The target is DNA-directed RNA polymerases I, II, and III subunit RPABC3, from Tritrichomonadida.

Target sequence: MSELFSDTFTVTVIDRDGQQFDNVQRIEAENPNGDSKLILDINTQIYPMRLNMVFSLVLTSQISAEAPNNNQHWHPNQLKNSIATKYEYVMYGKVYRYEEESAHHKATVYISYGGLLMSLHGEQHALSLIPGSRNVYLLMREIKS

Starting minibinder: MITIIITADELDEIFESLGYAPAAAIKDGKTKYPVSGLILETEEVEVESDDPDVEWYRVIITEV

Computed backbone of the complex, before any changes:
């Protein structure tokens, strides 16, 4: 099984403390039930986002049988024949921290995509597969109503 | 802005030289890669050649 997490999110905040780096937005987003909270850095040069944008987010350990998921970086040709072609934005990163709040059945996972940071807070059972994969692909696309 | 038409192998050589981006955006068969102060927008194209197994790409290179 390569899928580690999947949910839908709505952008609630952009650059809460002001923009810190050119070409980067820090978004905050929530899923419909409000039990998952996402903070994520986005490259705005190639994928600008806006308030109230609704998007699908998938974390996976593999995008195709030929894509490496170890200490390798990705190759451009690996996107062509992969599930990433069904999405609009792709990042490749490393899980660097995982925190559990077992008394409340919550967890937070932290991933770095070459310096673009992510934190994902939610139910422990929803996030439990992510720390088993050191390297992770992030896949996103807008959901249009 | 520079536009070139190159093979998949030549495109890989360019990324090895510039470094691989941790991010890409995909739309309408085109992919944008932010690399070393550049945006590389790639699109597979058909090129008549002696080797039909060779994949070709149009690459548009823009400085940021």

Every structure described here is a model, and every rise, fall or lack of change in binding is a computed estimate, not a measurement.

## Mutant 1: A21S

A21S left computed binding about level with that of the parent, the best design so far, which here was the starting minibinder. This binder loop residue hydrogen-bonded to target W74 through its backbone, and serine did the same. A backbone bond needs no particular side chain, which probably explains the tolerance. The mutation was not kept.

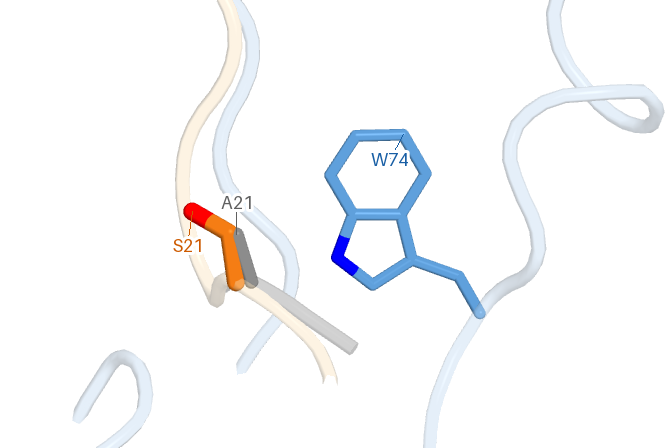
Binder mutation A21S beside target W74, with the old side chain in gray, the new one in orange and the target in blue. Here and below, any dashes link polar atoms that lie close in one sampled model; the text counts only contacts that most of the models share.

## Mutant 2: A24F

Computed binding went down with A24F. In the binder's second strand, A24 lay against target W74 and paired its backbone with target V90. Phenylalanine kept the pairing but traded W74 for side-chain contact with target L79 and V90, while binder P34 lost touch with target N43. The ring may have been too bulky to fit without shifting the binder, so the parent was retained.

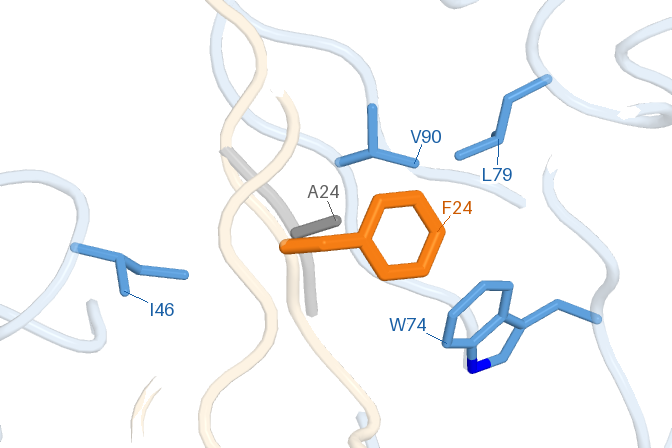
A24F with target I46, W74, L79 and V90.

## Mutant 3: Y33F and E55R

Together, Y33F and E55R were predicted to diminish binding sharply. In the parent, Y33 in the third strand rested on target P76 and L79, and the loop residue E55 formed a salt bridge with target K80. The mutant could not be placed reliably on the target. An arginine facing a lysine would turn attraction into repulsion, but the missing tyrosine hydroxyl may also have mattered. Both mutations were dropped.

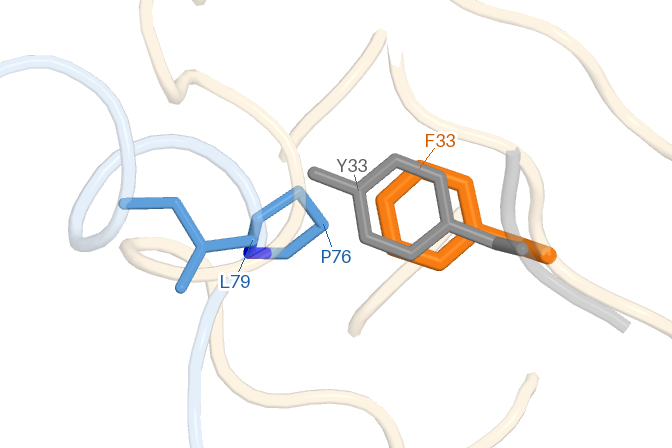
Y33F overlaid on the parent's pose, with target P76 and L79.

## Mutant 4: A8K

The predicted effect of A8K was strongly negative. A8, in the binder's first helix, only grazed target N77, yet with lysine there the model found no convincing bound arrangement. So faint a contact does not explain the drop, though a long, charged side chain may be hard to accommodate this close to the target. Alanine stayed.

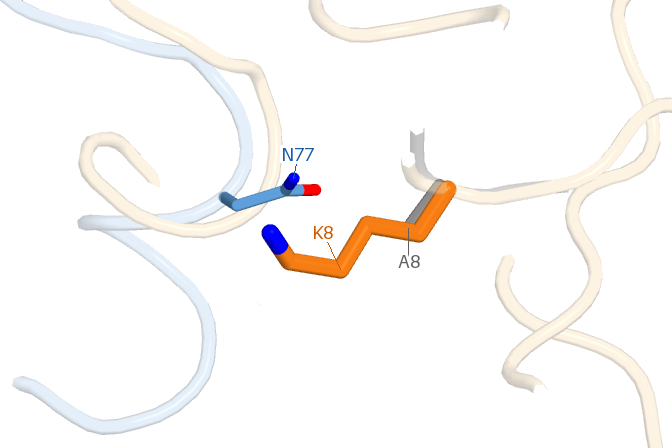
A8K superimposed on the parent's pose, near target N77.

## Mutant 5: K32M and Y57R

K32M with Y57R lowered computed binding. Methionine in the third strand touched target I46, as lysine had. In the fifth strand, Y57 had skimmed target N77 and K80, whereas arginine hydrogen-bonded to N77. The backbone of binder A8 also gained a bond to N77, but binder Y20 came away from target H73. That loss, or the added positive charge near K80, may have outweighed the new bonds. The pair was set aside.

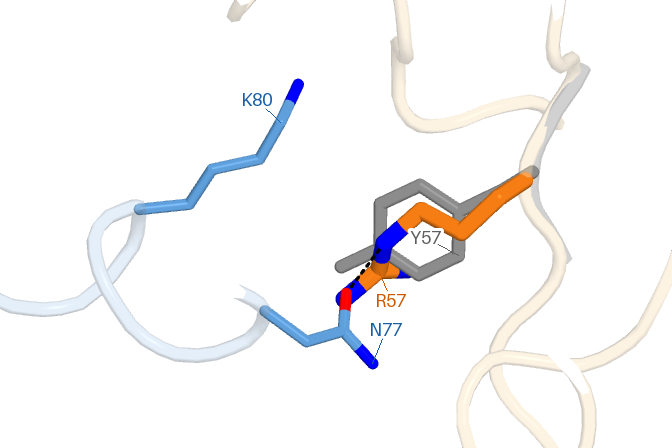
Y57R next to target N77 and K80.

## Mutant 6: Y20G and P34K

The combination of Y20G and P34K was predicted to diminish binding. Binder loop residue Y20 had leaned on target H73 and W74, but glycine hardly reached H73. In the third strand, P34 had contacted target N43 and I46; lysine kept N43 and exchanged I46 for target Q45, to which it hydrogen-bonded. Binder E16 also met target H75. Removing the aromatic ring is a plausible cost, although it cannot be separated from the lysine's effect. Neither mutation was kept.

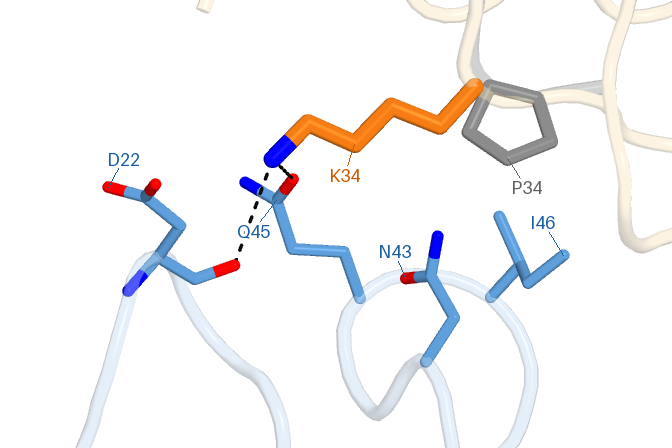
P34K among target D22, N43, Q45 and I46.

## Mutant 7: A8D and P22S

Computed binding fell steeply with A8D and P22S. Binder A8 had been at the fringe of target N77, while the loop residue P22 made a backbone-to-backbone hydrogen bond with target Y92 and sat against target G114. The mutant had no trustworthy placement. Serine may have loosened the loop, or aspartate may have been another unwelcome charge at position 8. The parent stood.

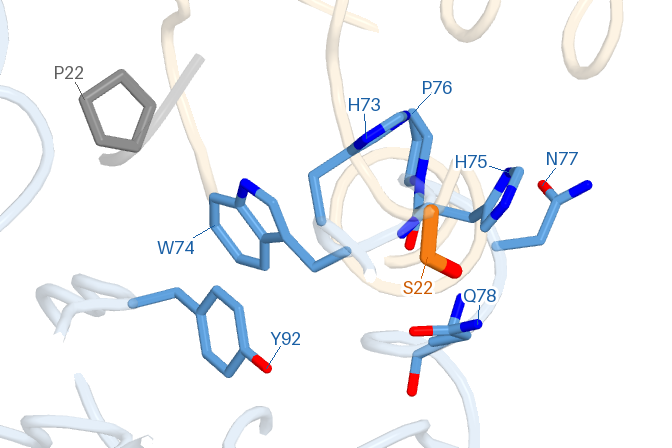
P22S laid onto the parent's pose, with target H73 through Q78 and Y92.

## Mutant 8: I26T

I26T had a negative predicted effect. In the second strand, I26 paired its backbone with target E88 and set its side chain against target A84. Threonine preserved the pairing but lost A84, and a new contact between binder A25 and target Y47 did not compensate. Both side chains branch at the beta carbon and suit a strand, so isoleucine's advantage probably lay in its longer, nonpolar reach. It was retained.

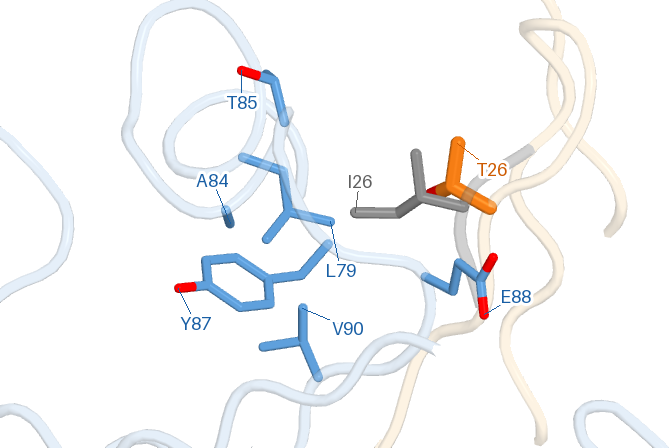
I26T with target L79, A84, T85, Y87, E88 and V90.

## Mutant 9: A8S

With A8S, computed binding was essentially unchanged. Alanine's marginal contact with target N77 gave way to a serine with no lasting contact at all. Set beside the lysine and aspartate mutants, this suggests that position 8 contributed little directly but was best left small and uncharged. The parent did not change.

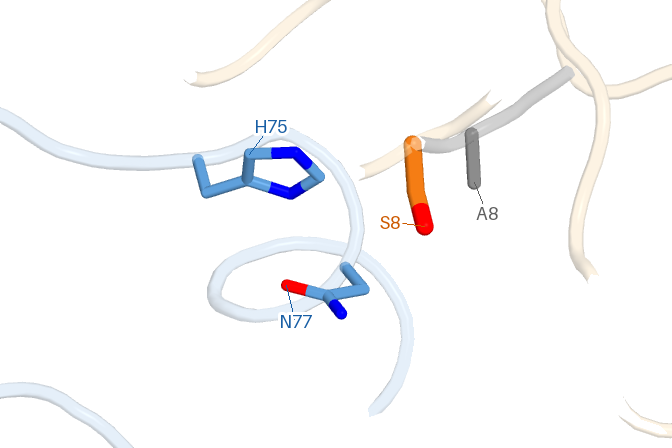
A8S near target H75 and N77.

## Mutant 10: K32F, P34E and E55D

K32F, P34E and E55D together were predicted to boost binding. Phenylalanine took over lysine's contact with target I46, a natural partner for a nonpolar ring. Where proline had touched target N43 and I46, glutamate hydrogen-bonded to target N23 and N43 and lay along target Q45. The shorter aspartate at 55 kept the salt bridge to target K80 and also nestled against target N77, hydrogen-bonding to it.

Meanwhile, binder F15, A24 and I39 lost their contacts with target P76, W74 and Q45, respectively. Asparagine amides are good hydrogen-bond donors to carboxylates, so the new polar contacts may have outweighed these losses, but no single mutation can be credited. This mutant became the parent.

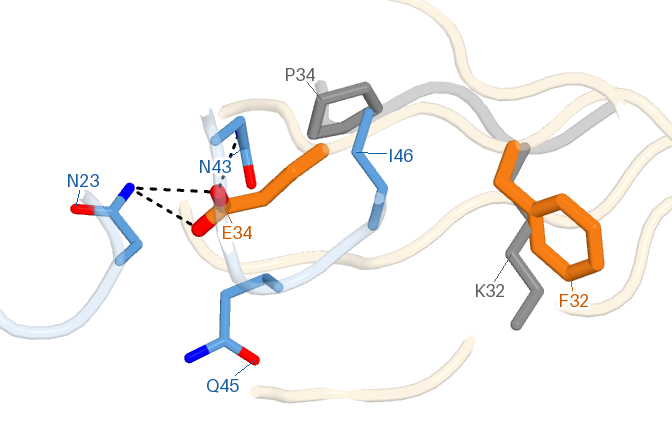
P34E and K32F with target N23, N43, Q45 and I46.

## Mutant 11: A21P

Computed binding went up with A21P. The backbone hydrogen bond to target W74 persisted, and the differences appeared elsewhere. Binder D12 and F15 settled against target P76, and binder A24 returned to W74, while binder E34 lost its bond to target N23 and binder Y57 left P76. Proline restricts the backbone in a way that alanine and serine do not, so it may have held the loop in a favorable shape. A21P was carried forward in the new parent.

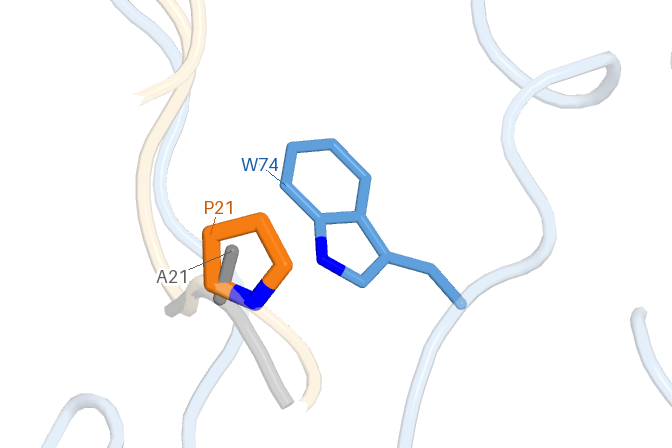
A21P beside target W74.

## Mutant 12: I14L and F15L

The predicted effect of I14L with F15L, both in the first helix, was positive. Position 14 had no persistent target contact before or after, and leucine at 15 gave up phenylalanine's contact with target P76. Elsewhere, binder Y20 gained a hydrogen bond to the backbone of target W74, binder Y33 also bonded to W74, and binder E34 regained target N23. Binder P21 lost its bond to W74, and binder D55 no longer lay closely against target K80.

The benefit therefore seems indirect, perhaps arising from repacking within the binder that repositioned its tyrosines. Both leucines passed into the new parent.

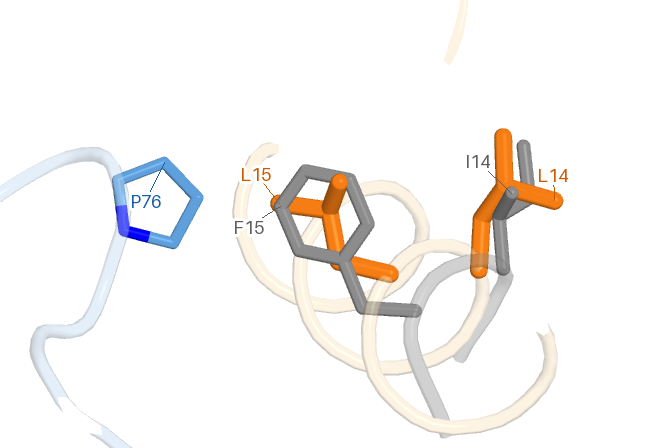
F15L and I14L with target P76.

## Mutant 13: D12N, Y33K and E34D

D12N, Y33K and E34D sent computed binding far down. In the parent, helix residue D12 touched target H75 and P76, Y33 rested on and hydrogen-bonded to target W74, and E34 bonded to target N23 and N43 beside Q45. No dependable complex emerged for the mutant. Losing a charge at 12, an aromatic ring at 33 or reach at 34 could each have contributed. None was adopted.

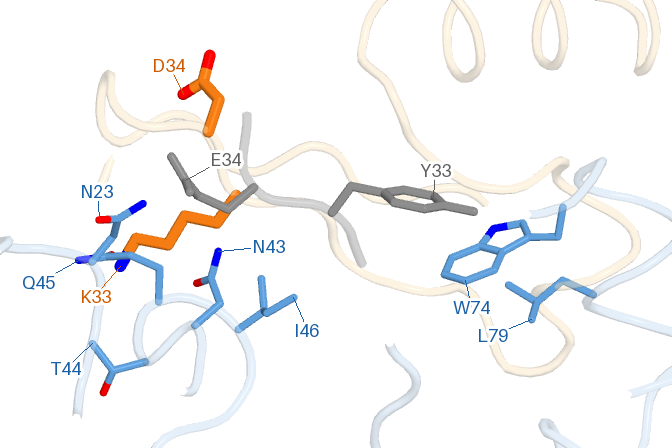
E34D and Y33K overlaid on the parent's pose, with target N23, N43, Q45, I46, W74 and L79.

## Mutant 14: A25L

A25L was predicted to diminish binding. In the second strand, alanine touched target I46; leucine reached both I46 and target Y47, and binder I26 gained target L79 and T85. However, binder F32 lost I46 and binder E34 lost its bond to target N23. The larger side chain may have crowded the neighboring strand away from its partners, a reminder that added contact in one place can cost contact in another. Alanine was kept.

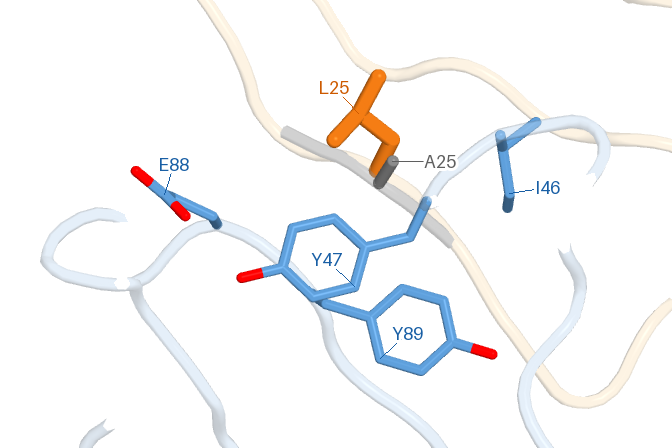
A25L among target I46, Y47, E88 and Y89.

## Mutant 15: P22L and A23S

A large drop in computed binding followed P22L and A23S. Leucine still touched target G114 but lacked proline's contact with target Y113 and its backbone bond to target Y92. Serine, in the second strand, stayed against target Y89 and M91, placing a hydroxyl beside largely nonpolar side chains. Target W74 also lost its hydrogen bonds with binder Y20 and Y33 and its contact with binder A24. Disturbing this junction of loop and strand apparently unsettled the W74 region too. Both mutations were discarded.

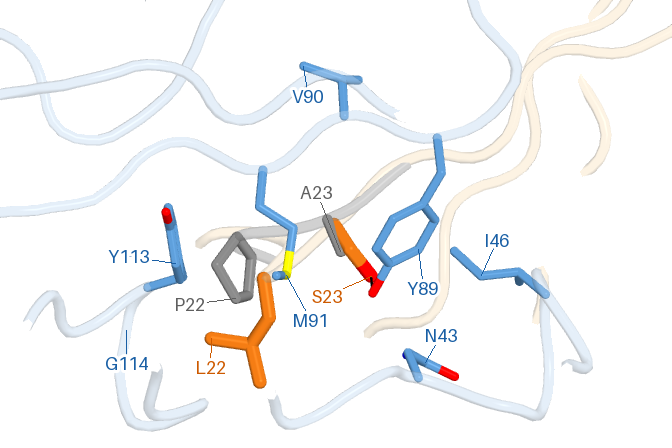
P22L and A23S with target Y89, V90, M91, Y113 and G114.

## Mutant 16: L11Y, E16Q and A25I

For L11Y, E16Q and A25I combined, the predicted effect was heavily negative. In the parent's first helix, L11 contacted target P76 and E16 hydrogen-bonded to target Q72, while A25 met target I46. The model could not settle on a position for the mutant. Extra bulk at 25 would fit the A25L result, but either helix mutation could share the responsibility. The parent remained.

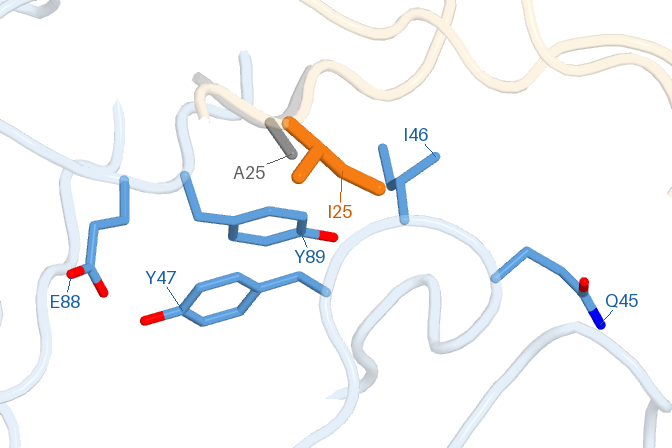
A25I superimposed on the parent's pose, with target Q45, I46, Y47, E88 and Y89.

## Mutant 17: P22K and A24F

P22K with A24F was predicted to diminish binding greatly. Lysine kept proline's backbone bond to target Y92 and its contacts with target Y113 and G114. Phenylalanine again exchanged target W74 for L79 and V90. Binder Y33 lost hold of W74 entirely, though binder E16 gained a bond to target H73. A24F alone had caused a smaller decline in an earlier parent, which hints that replacing the proline added to the cost. Neither went forward.

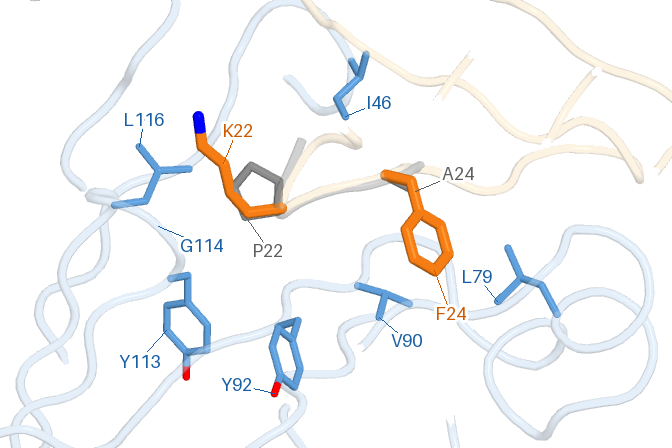
P22K and A24F with target L79, V90, Y92, Y113 and G114.

## Mutant 18: E16Y and E34K

Computed binding went down with E16Y and E34K. Tyrosine lay against target Q72 without glutamate's hydrogen bond. Lysine stayed beside target Q45 and bonded to it, but forfeited the bonds to target N23 and N43, and binder V64 lost Q45. Both mutants with lysine at 34 had lower predicted binding, consistent with a preference for a hydrogen-bond acceptor there, although each carried a second mutation. The glutamates were retained.

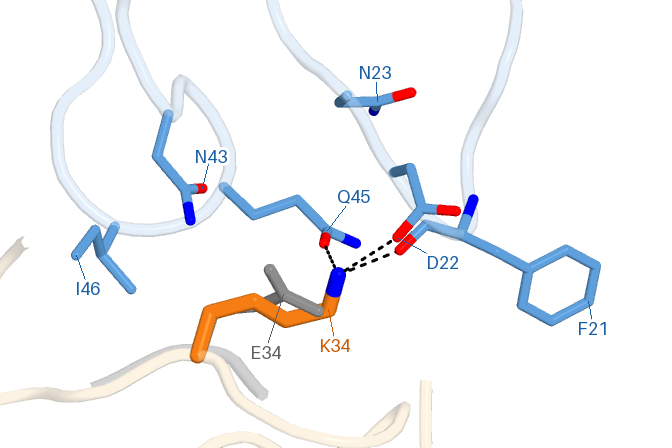
E34K with target F21, D22, N23, N43, Q45 and I46.

## Mutant 19: P22F

On its own, P22F had a negative predicted effect. Phenylalanine preserved the backbone bond to target Y92 and the contacts with target Y113 and G114, but binder Y33 lost its hydrogen bond to target W74. Every mutant that replaced P22 lowered computed binding, and this one isolated the position. Proline's constraint on the loop probably mattered beyond the contacts it made, and it stayed.

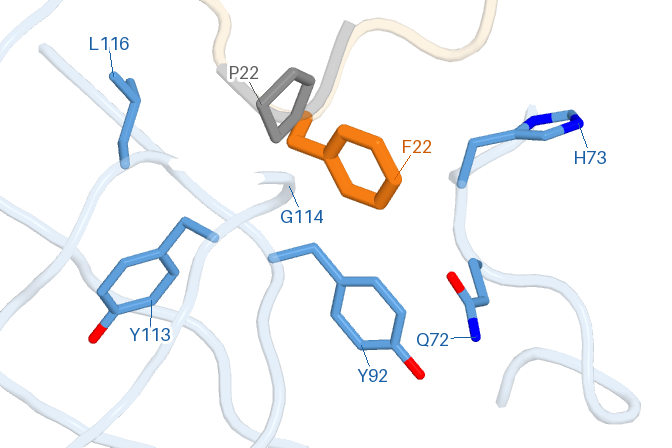
P22F among target Q72, H73, Y92, Y113, G114 and L116.

## What the predictions favor

The best design overall was mutant 12, carrying I14L, F15L, A21P, K32F, P34E and E55D. Its computed binding was far above that of the starting minibinder, and its interface was predicted with confidence.

Final sequence: MITIIITADELDELLESLGYPPAAAIKDGKTFYEVSGLILETEEVEVESDDPDVDWYRVIITEV

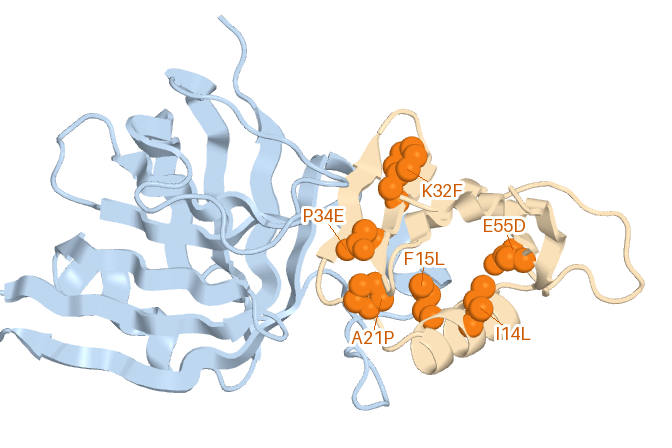
The whole final complex, with the target in pale blue, the binder in pale orange and the side chains that differ from the start as orange spheres.

The predictions favor a binder that pairs its backbone with the target's strand, through binder positions 22, 24 and 26 opposite target Y92, V90 and E88. Prolines suit positions 21 and 22, small alanines suit 23 to 25, and a longer hydrophobic side chain at 26 reaches target A84. Beside this strand, tyrosines at binder 20 and 33 hydrogen-bond to target W74, with leucines at 14 and 15 perhaps helping indirectly.

Around that center, the favored design sets binder F32 against target I46, and binder L11, D12 and Y57 against target P76. Acidic side chains meet the polar edges: binder E34 at target N23 and N43, D55 at target N77 and K80, E44 at K80, and E16 at target Q72. These preferences are less certain, since the residues were changed only in combinations or, like E44, not at all.

The clearest things to avoid, according to the single mutants, are lysine at binder position 8, replacing P22, added bulk at 24 or 25, and a shorter polar residue at 26. The combined mutants also argue, more tentatively, against positive charge at 34, 55 or 57 and against removing the aromatic rings at 20 and 33.